Target, a tautomerase: MPYVNIKITKEGATAEQKAELISGVTQLLRDVLNKNPATTVVVIDEVETDNWGIGGETVTVLRQQAALKQQDQ

Starting antibody Fv: VH: EVQLQQSGAELVRPGASVKLSCKASGYTFKRNEMHWVKQTPVHGLEWIGAIFPLLGYTVYNQKFKGKATLTADISSTTAYMELRSLTSEDSAVYFCISDILGTGIDYWGQGTTLTVSS VL: DIVMTQSPSSLAVSAGEKVTLSCKSSQSLSDDDDEFIEVAWYQQKPGLSPTLLIYWASTRYSGVPDRFTGSGSGTDFTLTITSVQAEDLAVYYCKQDKSGWTFGGGTKLEIK

Backbone model:
């Protein structure tokens, strides 16, 4: 039985958008790998931007830096 | 309640194309796959393929690749099947079937009779 | 492609009799999960669309009388009708949906 974990930053995804992700991933596993939808598990983890790092910096700070750079141009 | 309303009977000439429709209601159309099936006395029930409307992703029975094209319009909750280069072998009843993801349950339309004759 | 072979192709029985319809697949359909086996049974009455009787090999669809029983695993599946009634006159189809959809050839049931 497949297990799919989707980790995304917490950006205000709606309940309908999450339902679309779950349905879409489940259907793709059916169509591509013939996995049974009845036993396919999909978990969505929303992670705060302070808890998500890239290159040693949090997404919170990286976005502040990008916004400041946009403002200075 | 799930309902699938198929377009009316078609009488067409060999070599033409036809586009059959299936209007769905009573469930989330865009998140559930729509299947198409051909029924003839000689071959019984034959699966043509399916479309997943959310992604536009299609799967075809190899036998029907090049014959059938499946599309869906999410805004009207309508699925379509186009059959091209029609011959008398394409004369059949065609069903649309909604497959409710993860439940094992499906619902069948009433069928559309296609007659191909000169 | 998974082939579904149904037998018999037709039969006639008296009302009240028990019948068993067979459906055999060319590949096992229960390798991963015996609870959600991807086999369904359909009833098609004359002039009508097929209707779902059984899904997951043995689960009755809502409203289907309990005289209809689906069973089986692996490659061998059966539909049993206990105490056949006049209204059961139909063609019965099995279907696999593990890999694409494949239907059996059907069993025509007549009541003497």
């Amino acid at each position: 039985m497949p297990y799919v974990n989707i980790k995304i930053t917490k950006e205000g995804a709606t309940a309908e958008q999450k339902a679309e992700l779950i349905s879409g991933v489940t259907q793709l596993l059916r169509d591509v790998l013939n996995k049974n939808p009845a036993t396919t598990v999909v978990v969505i983890d929303e992670v705060e931007t302070d808890n998500w790092g890239i290159g040693g910096e949090t997404v919170t700070v990286l976005r502040q830096q990008a916004a400041l750079k946009q403002q200075d141009q | 309640e799930v309902q699938l309303q198929q377009s009316g009977a078609e009488l067409v000439r060999p070599g033409a194309s036809v586009k059959l429709s299936c209007k769905a209601s009573g469930y989330t159309f865009k998140r559930n796959e729509m299947h198409w099936v051909k029924q003839t006395p000689v071959h019984g029930l034959e699966w043509i393929g399916a479309i997943f409307p959310l992604l536009g992703y299609t799967v075809y029975n190899q036998k029907f690749k090049g014959k059938a094209t499946l599309t869906a319009d999410i805004s009207s909750t309508t699925a379509y099947m186009e059959l091209r280069s029609l011959t008398s072998e394409d004369s059949a009843v065609y069903f649309c079937i909604s497959d409710i993801l993860g439940t094992g349950i499906d619902y069948w339309g009433q069928g559309t009779t296609l007659t191909v004759s000169s | 492609d998974i082939v579904m072979t149904q037998s018999p192709s037709s039969l006639a029985v008296s009302a009240g009799e028990k019948v068993t319809l067979s459906c055999k697949s060319s590949q096992s359909l229960s390798d991963d999960d015996d609870e959600f086996i991807e086999v369904a049974w359909y009833q098609q009455k004359p002039g009508l669309s097929p209707t779902l009787l059984i899904y997951w090999a043995s689960t009755r669809y809502s409203g289907v009388p309990d005289r209809f029983t689906g069973s089986g695993s692996g490659t061998d599946f059966t539909l049993t009708i206990t105490s056949v009634q006049a209204e059961d006159l139909a063609v019965y189809y099995c279907k696999q949906d593990k890999s694409g959809w494949t239907f059996g050839g059907g069993t025509k049931l007549e009541i003497k």

The site is a target helix running from Glu16 to Val32 and the following loop, Asn34 to Thr39. Residues are numbered sequentially along each chain, not by an antibody scheme. All structures and outcomes here are computed, with nothing measured in a lab. Each step edits the template, the best design so far.

## Step 1

Q: Heavy-chain F52L+V59T: keep or toss, binding-wise?

A: Toss; predicted binding worsens. In CDR-H2, Phe52 lies against target Ser23, Gly24 and Gln27, and Val59 against target Asp31. Losing the ring may uncover the helix, but the variant has no reliable pose, and neither edit is isolated.

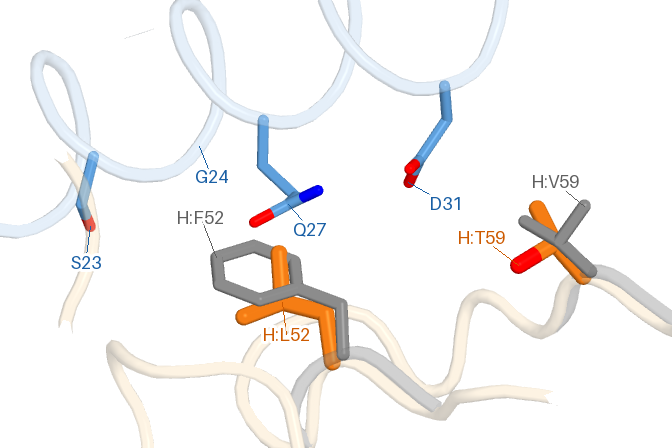
Heavy-chain F52L+V59T by target Ser23, Gly24, Gln27 and Asp31, with old side chains gray, new ones orange and target residues blue. Throughout, dashed lines are the polar contacts of just the one model drawn; the text goes by what most predictions agree on, which may be fewer bonds.

## Step 2

Q: If built, would light-chain D97A+S99N bind better than the template?

A: Most likely, yes, by prediction, and both edits carry forward. In CDR-L3, position 97 keeps its backbone hydrogen bond to target Arg30, and position 99 still grazes target Asn34. Heavy-chain Lys30 gains packing on target Glu20. These small shifts do not clearly explain the improvement.

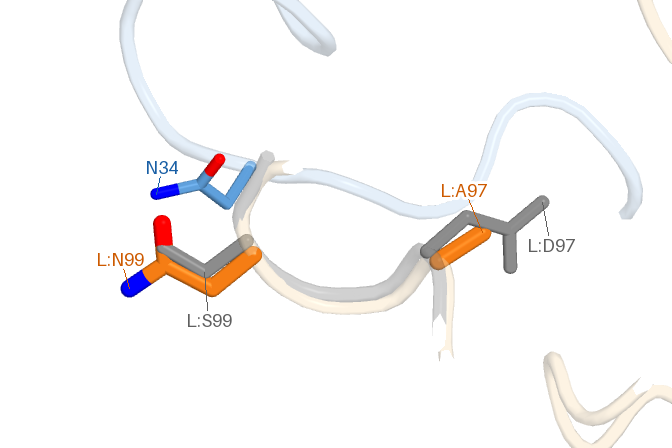
Light-chain D97A+S99N with target Asn34.

## Step 3

Q: Does light-chain F36Y+W56L damage binding?

A: It does; predicted binding suffers badly. Phe36 in CDR-L1 hydrogen-bonds through its backbone to target Asn36 and covers target Ala38 and Thr39. Trp56 in CDR-L2 also rests on that alanine. The variant cannot be placed confidently, so the added hydroxyl, the lost indole or both could be responsible.

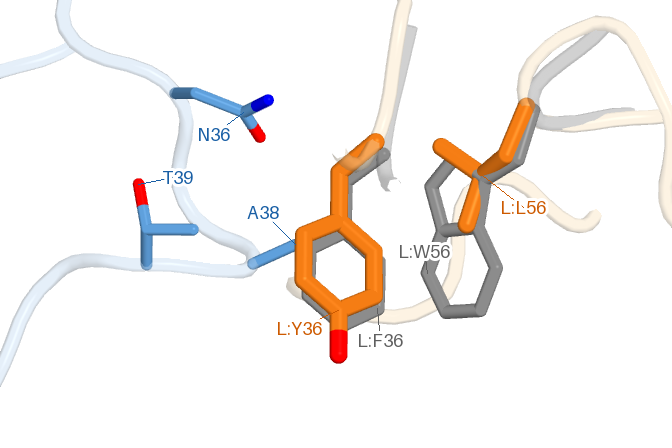
Light-chain F36Y+W56L with target Asn36, Ala38 and Thr39.

## Step 4

Q: After heavy-chain R31V, how well does this antibody bind?

A: Less well, the model predicts. Arg31 in CDR-H1 forms a salt bridge with target Glu16 and stretches along Ala19, Glu20 and Ser23. Valine reaches only Ser23, with which heavy-chain Phe52 loses contact. This acidic end of the helix seems to suit a long, positive side chain.

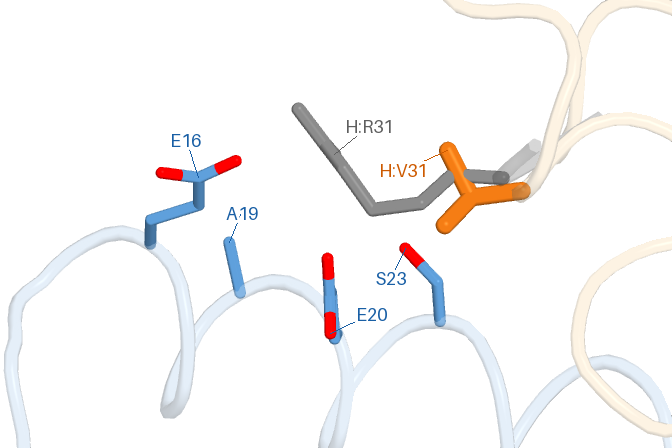
Heavy-chain R31V with target Glu16, Ala19, Glu20 and Ser23.

## Step 5

Q: Light-chain F36R: keep or toss?

A: Toss; computed binding weakens. Arginine retains the backbone bond to target Asn36 and the packing on target Ala38, but loses Thr39. A flat, nonpolar ring probably covers this loop better than a flexible, charged chain.

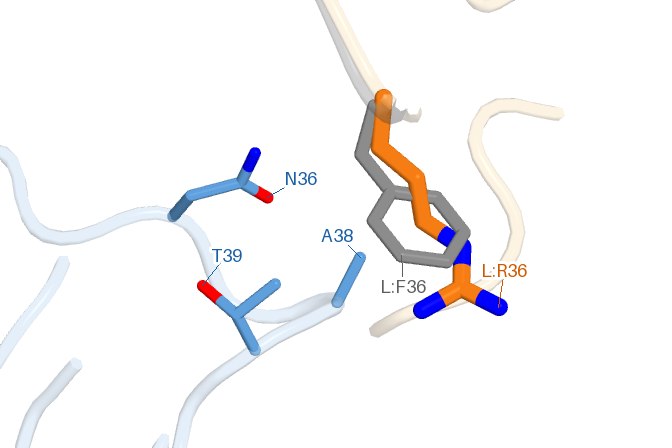
Light-chain F36R with target Asn36, Ala38 and Thr39.

## Step 6

Q: Would heavy-chain F52Y+L101T beat the template?

A: Probably not; it is predicted to fall short. Tyr52 keeps the ring's contacts and hydrogen-bonds to target Ser23, as does the backbone of heavy-chain Arg31. In CDR-H3, however, Leu101 sits against target Ser23, Thr26 and Pro37, whereas threonine only skims the surface. Heavy-chain Lys30 also loses packing on target Glu20. Lost packing may outweigh the new bonds, though the edits are not separated.

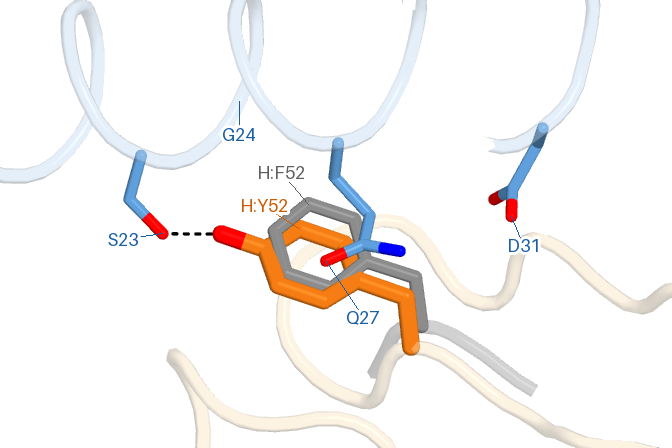
Heavy-chain F52Y with target Ser23, Gly24, Gln27 and Asp31.

## Step 7

Q: Does heavy-chain R31V+L55W harm binding?

A: It does; modelled binding drops sharply, leaving no dependable pose. Valine cannot supply Arg31's salt bridge to target Glu16, and Leu55 in CDR-H2 only brushes target Gly24. Since R31V alone costs less, bulky tryptophan probably adds harm, perhaps by crowding the helix.

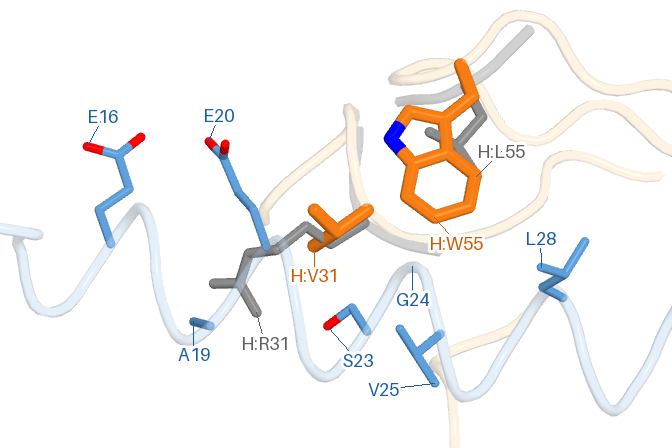
Heavy-chain R31V+L55W with target Glu16, Ala19, Glu20, Ser23, Gly24 and Leu28.

## Step 8

Q: How well does the antibody bind after heavy-chain R31Y+L54V?

A: Far less well, by prediction. Arg31 and CDR-H2's Leu54 both lean on target Glu20. Tyrosine lacks the charge to pair with target Glu16, and valine has less reach than leucine. Either could matter, but the pose is too uncertain to tell.

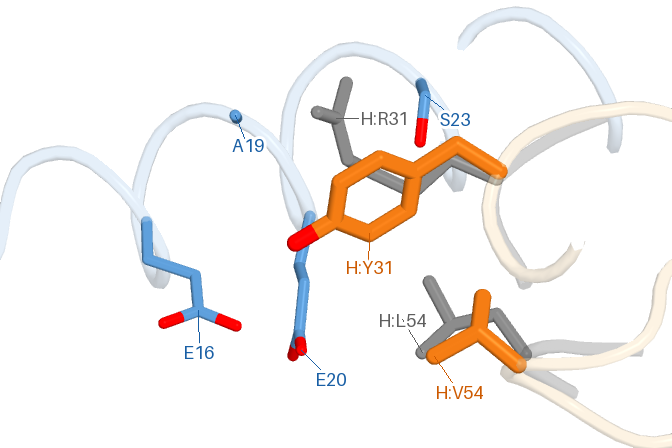
Heavy-chain R31Y+L54V with target Glu16, Ala19, Glu20 and Ser23.

## Step 9

Q: Keep or toss light-chain N99S?

A: Either; predicted binding is about the same, and the template retains Asn99. Both residues make only glancing contact with target Asn34. This reversal points to D97A as the useful edit in step 2, possibly because it removes a negative charge near the acidic target helix.

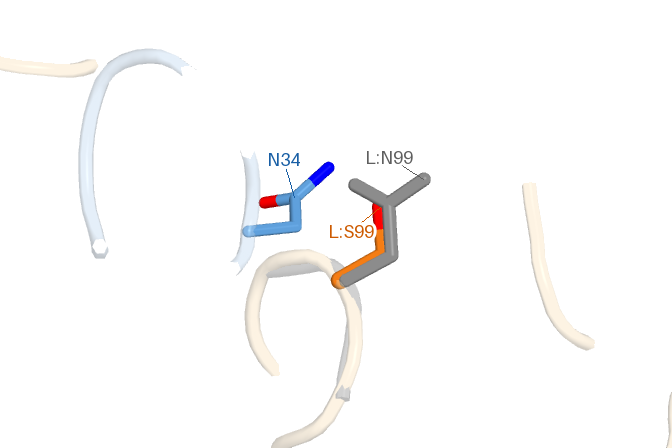
Light-chain N99S with target Asn34.

## Step 10

Q: Assuming heavy-chain L55F + light-chain A97H were built, would it outbind the template?

A: Probably not; it is expected to bind less well. Phe55 settles onto target Gly24, which leucine only brushes. But His97 loses alanine's backbone bond to target Arg30, and light-chain Trp56 leaves target Ala38. The light-chain losses may outweigh the added packing, although either edit could cause them.

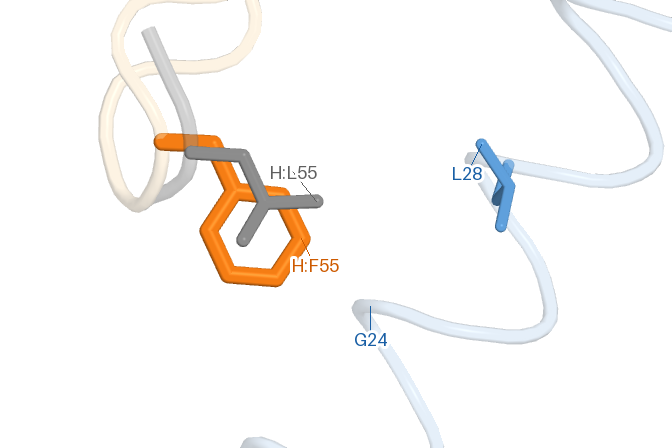
Heavy-chain L55F with target Gly24 and Leu28.

## Step 11

Q: Is heavy-chain R31T damaging to binding?

A: It is; predicted binding suffers. Like valine, threonine keeps only target Ser23, giving up the Glu16 salt bridge and the packing on Ala19 and Glu20. Heavy-chain Phe52 again loses target Ser23. Polarity apparently cannot replace length and charge.

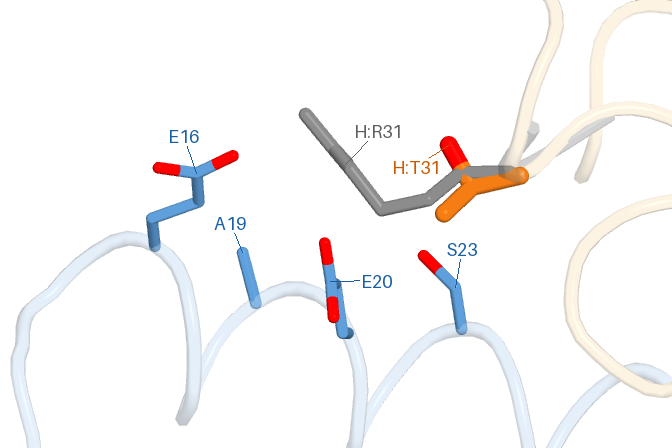
Heavy-chain R31T with target Glu16, Ala19, Glu20 and Ser23.

## Step 12

Q: After light-chain D33F+E38D, how does binding fare?

A: Much worse in the model, with no trustworthy pose. In CDR-L1, Asp33 hardly touches target Thr39, while Glu38 forms a salt bridge with target Arg30 and rests on target Asn36. Aspartate may be too short for that bridge, but the new phenylalanine could also be at fault.

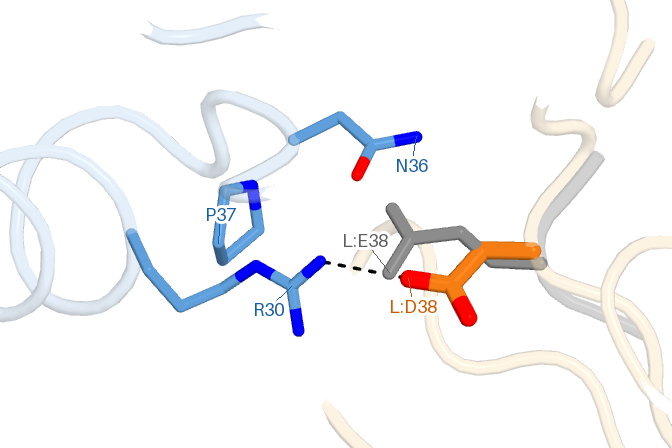
Light-chain E38D with target Arg30, Asn36 and Pro37.

## Step 13

Q: Heavy-chain G102K + light-chain G100L: keep or toss?

A: Toss; predicted binding falls steeply. Gly102 in CDR-H3 grazes target Pro37 and Ala38, and Gly100 in CDR-L3 grazes target Asn34. Glycine fits tight spaces and unusual backbone turns, so large replacements may clash or reshape the loops. No convincing pose emerges to check this.

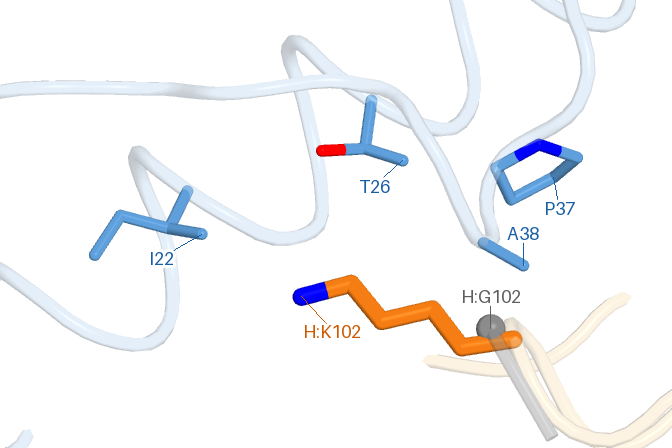
Heavy-chain G102K with target Ile22, Thr26, Pro37 and Ala38.

## Step 14

Q: Would a heavy-chain Y57R variant beat the template?

A: Most likely, yes; predicted binding improves, and it becomes the template. Tyr57 in CDR-H2 simply rests on target Asp31. Arginine keeps that packing and adds a salt bridge, the likely source of the gain. Heavy-chain Val59 loses that aspartate, but heavy-chain Leu55 now packs against target Gly24, and light-chain Lys98 gains a backbone bond to target Asn34.

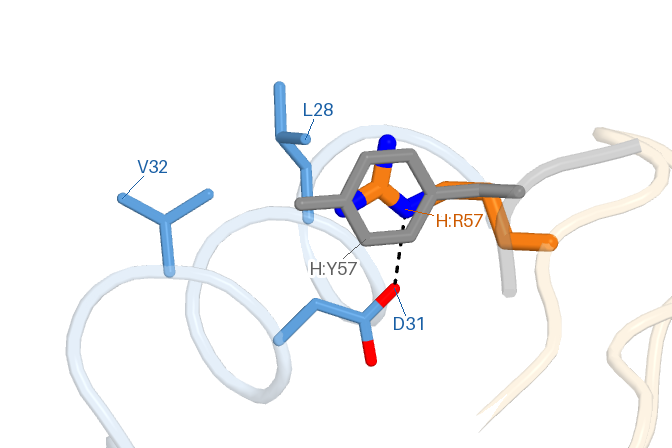
Heavy-chain Y57R with target Leu28, Asp31 and Val32.

## Step 15

Q: Does heavy-chain F52L on its own damage binding?

A: It does; computed binding suffers severely. Leucine holds target Gln27 but loses Ser23 and Gly24. The heavy-chain Lys30 bridge to target Glu16 also disappears, along with the new Leu55 and Lys98 contacts from step 14. Gly24 leaves a flat patch on the target helix, where a ring probably seats the surrounding interface.

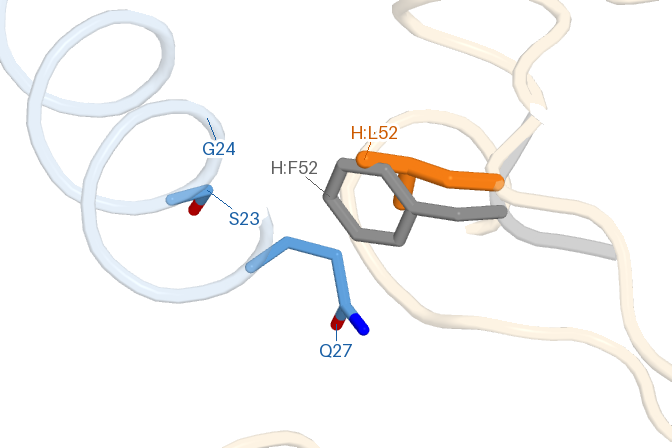
Heavy-chain F52L with target Ser23, Gly24 and Gln27.

## Step 16

Q: After heavy-chain E33T + light-chain A97W, how well does it bind?

A: About as well as before, by prediction, so the template stands. In CDR-H1, Thr33 keeps glutamate's hydrogen bond to target Gln27, loses the packing there, and removes a like charge beside target Asp31. Trp97 makes a backbone bond to target Arg30, which Ala97 now only grazes. Gains and losses may cancel.

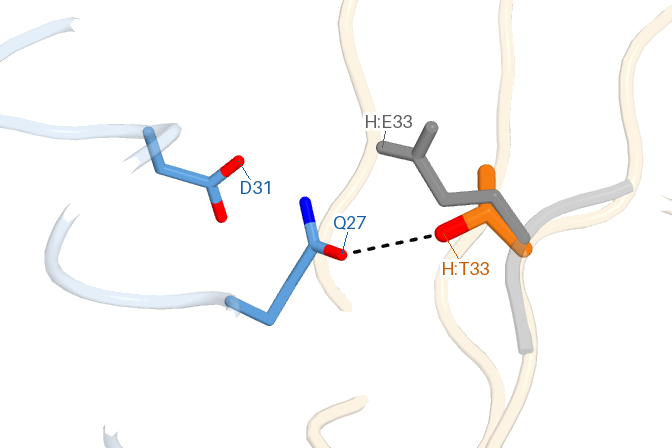
Heavy-chain E33T with target Gln27 and Asp31.

## Step 17

Q: Heavy-chain E33K+G102N: keep or toss?

A: Toss; predicted binding is far worse. Lys33 forms a salt bridge with target Asp31 but loses the hydrogen bond to Gln27, while Asn102 presses on target Pro37. Heavy-chain Arg57 shifts its packing from target Asp31 to Leu28, and the Leu55 and Lys98 contacts from step 14 vanish. Heavy-chain Val59 and Leu101 pick up contacts, yet the rearrangement appears costly. Neither edit can be singled out.

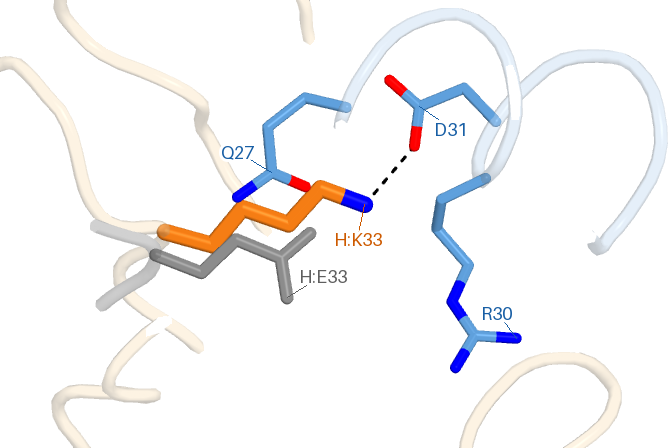
Heavy-chain E33K with target Gln27, Arg30 and Asp31.

## What the target wants

The best design carries light-chain D97A+S99N and heavy-chain Y57R. It is predicted to bind far better than the start, with moderate confidence in the modelled interface.

Final sequence: VH: EVQLQQSGAELVRPGASVKLSCKASGYTFKRNEMHWVKQTPVHGLEWIGAIFPLLGRTVYNQKFKGKATLTADISSTTAYMELRSLTSEDSAVYFCISDILGTGIDYWGQGTTLTVSS VL: DIVMTQSPSSLAVSAGEKVTLSCKSSQSLSDDDDEFIEVAWYQQKPGLSPTLLIYWASTRYSGVPDRFTGSGSGTDFTLTITSVQAEDLAVYYCKQAKNGWTFGGGTKLEIK

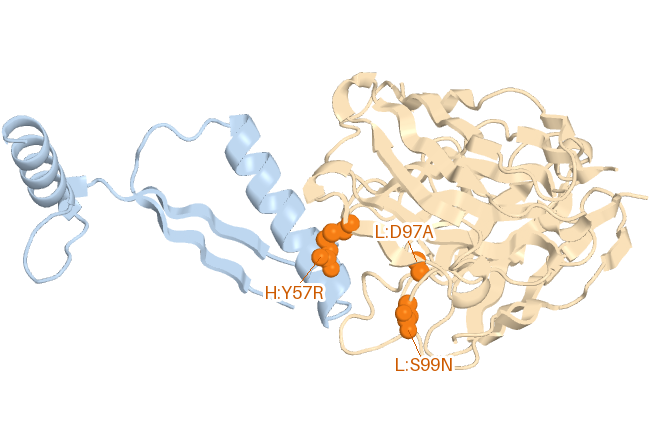
The final complex, with the target pale blue, the binder pale orange and side chains that differ from the start as orange spheres.

The predictions favor long, positive side chains facing the helix's acids: heavy-chain Lys30 and Arg31 at target Glu16 and Glu20, and heavy-chain Arg57 at target Asp31. Between them, they favor an aromatic ring at heavy-chain 52 over target Ser23 and Gly24. Toward the target loop, they favor phenylalanine at light-chain 36, and light-chain 97 appears to do better with alanine than aspartate. Light-chain 99 accepts serine or asparagine.

Evidence from paired edits is less certain, but supports keeping heavy-chain Leu54, Leu55 and Leu101 for packing, a hydrogen-bonding partner for target Gln27 at heavy-chain 33, light-chain Glu38 against target Arg30, and light-chain Trp56 against target Ala38.

The predictions argue against short, neutral residues at heavy-chain 31 and leucine at heavy-chain 52 and, more tentatively, against enlarging heavy-chain Gly102 or light-chain Gly100. A new hydrogen bond or salt bridge does not ensure better predicted binding when existing contacts are lost alongside it.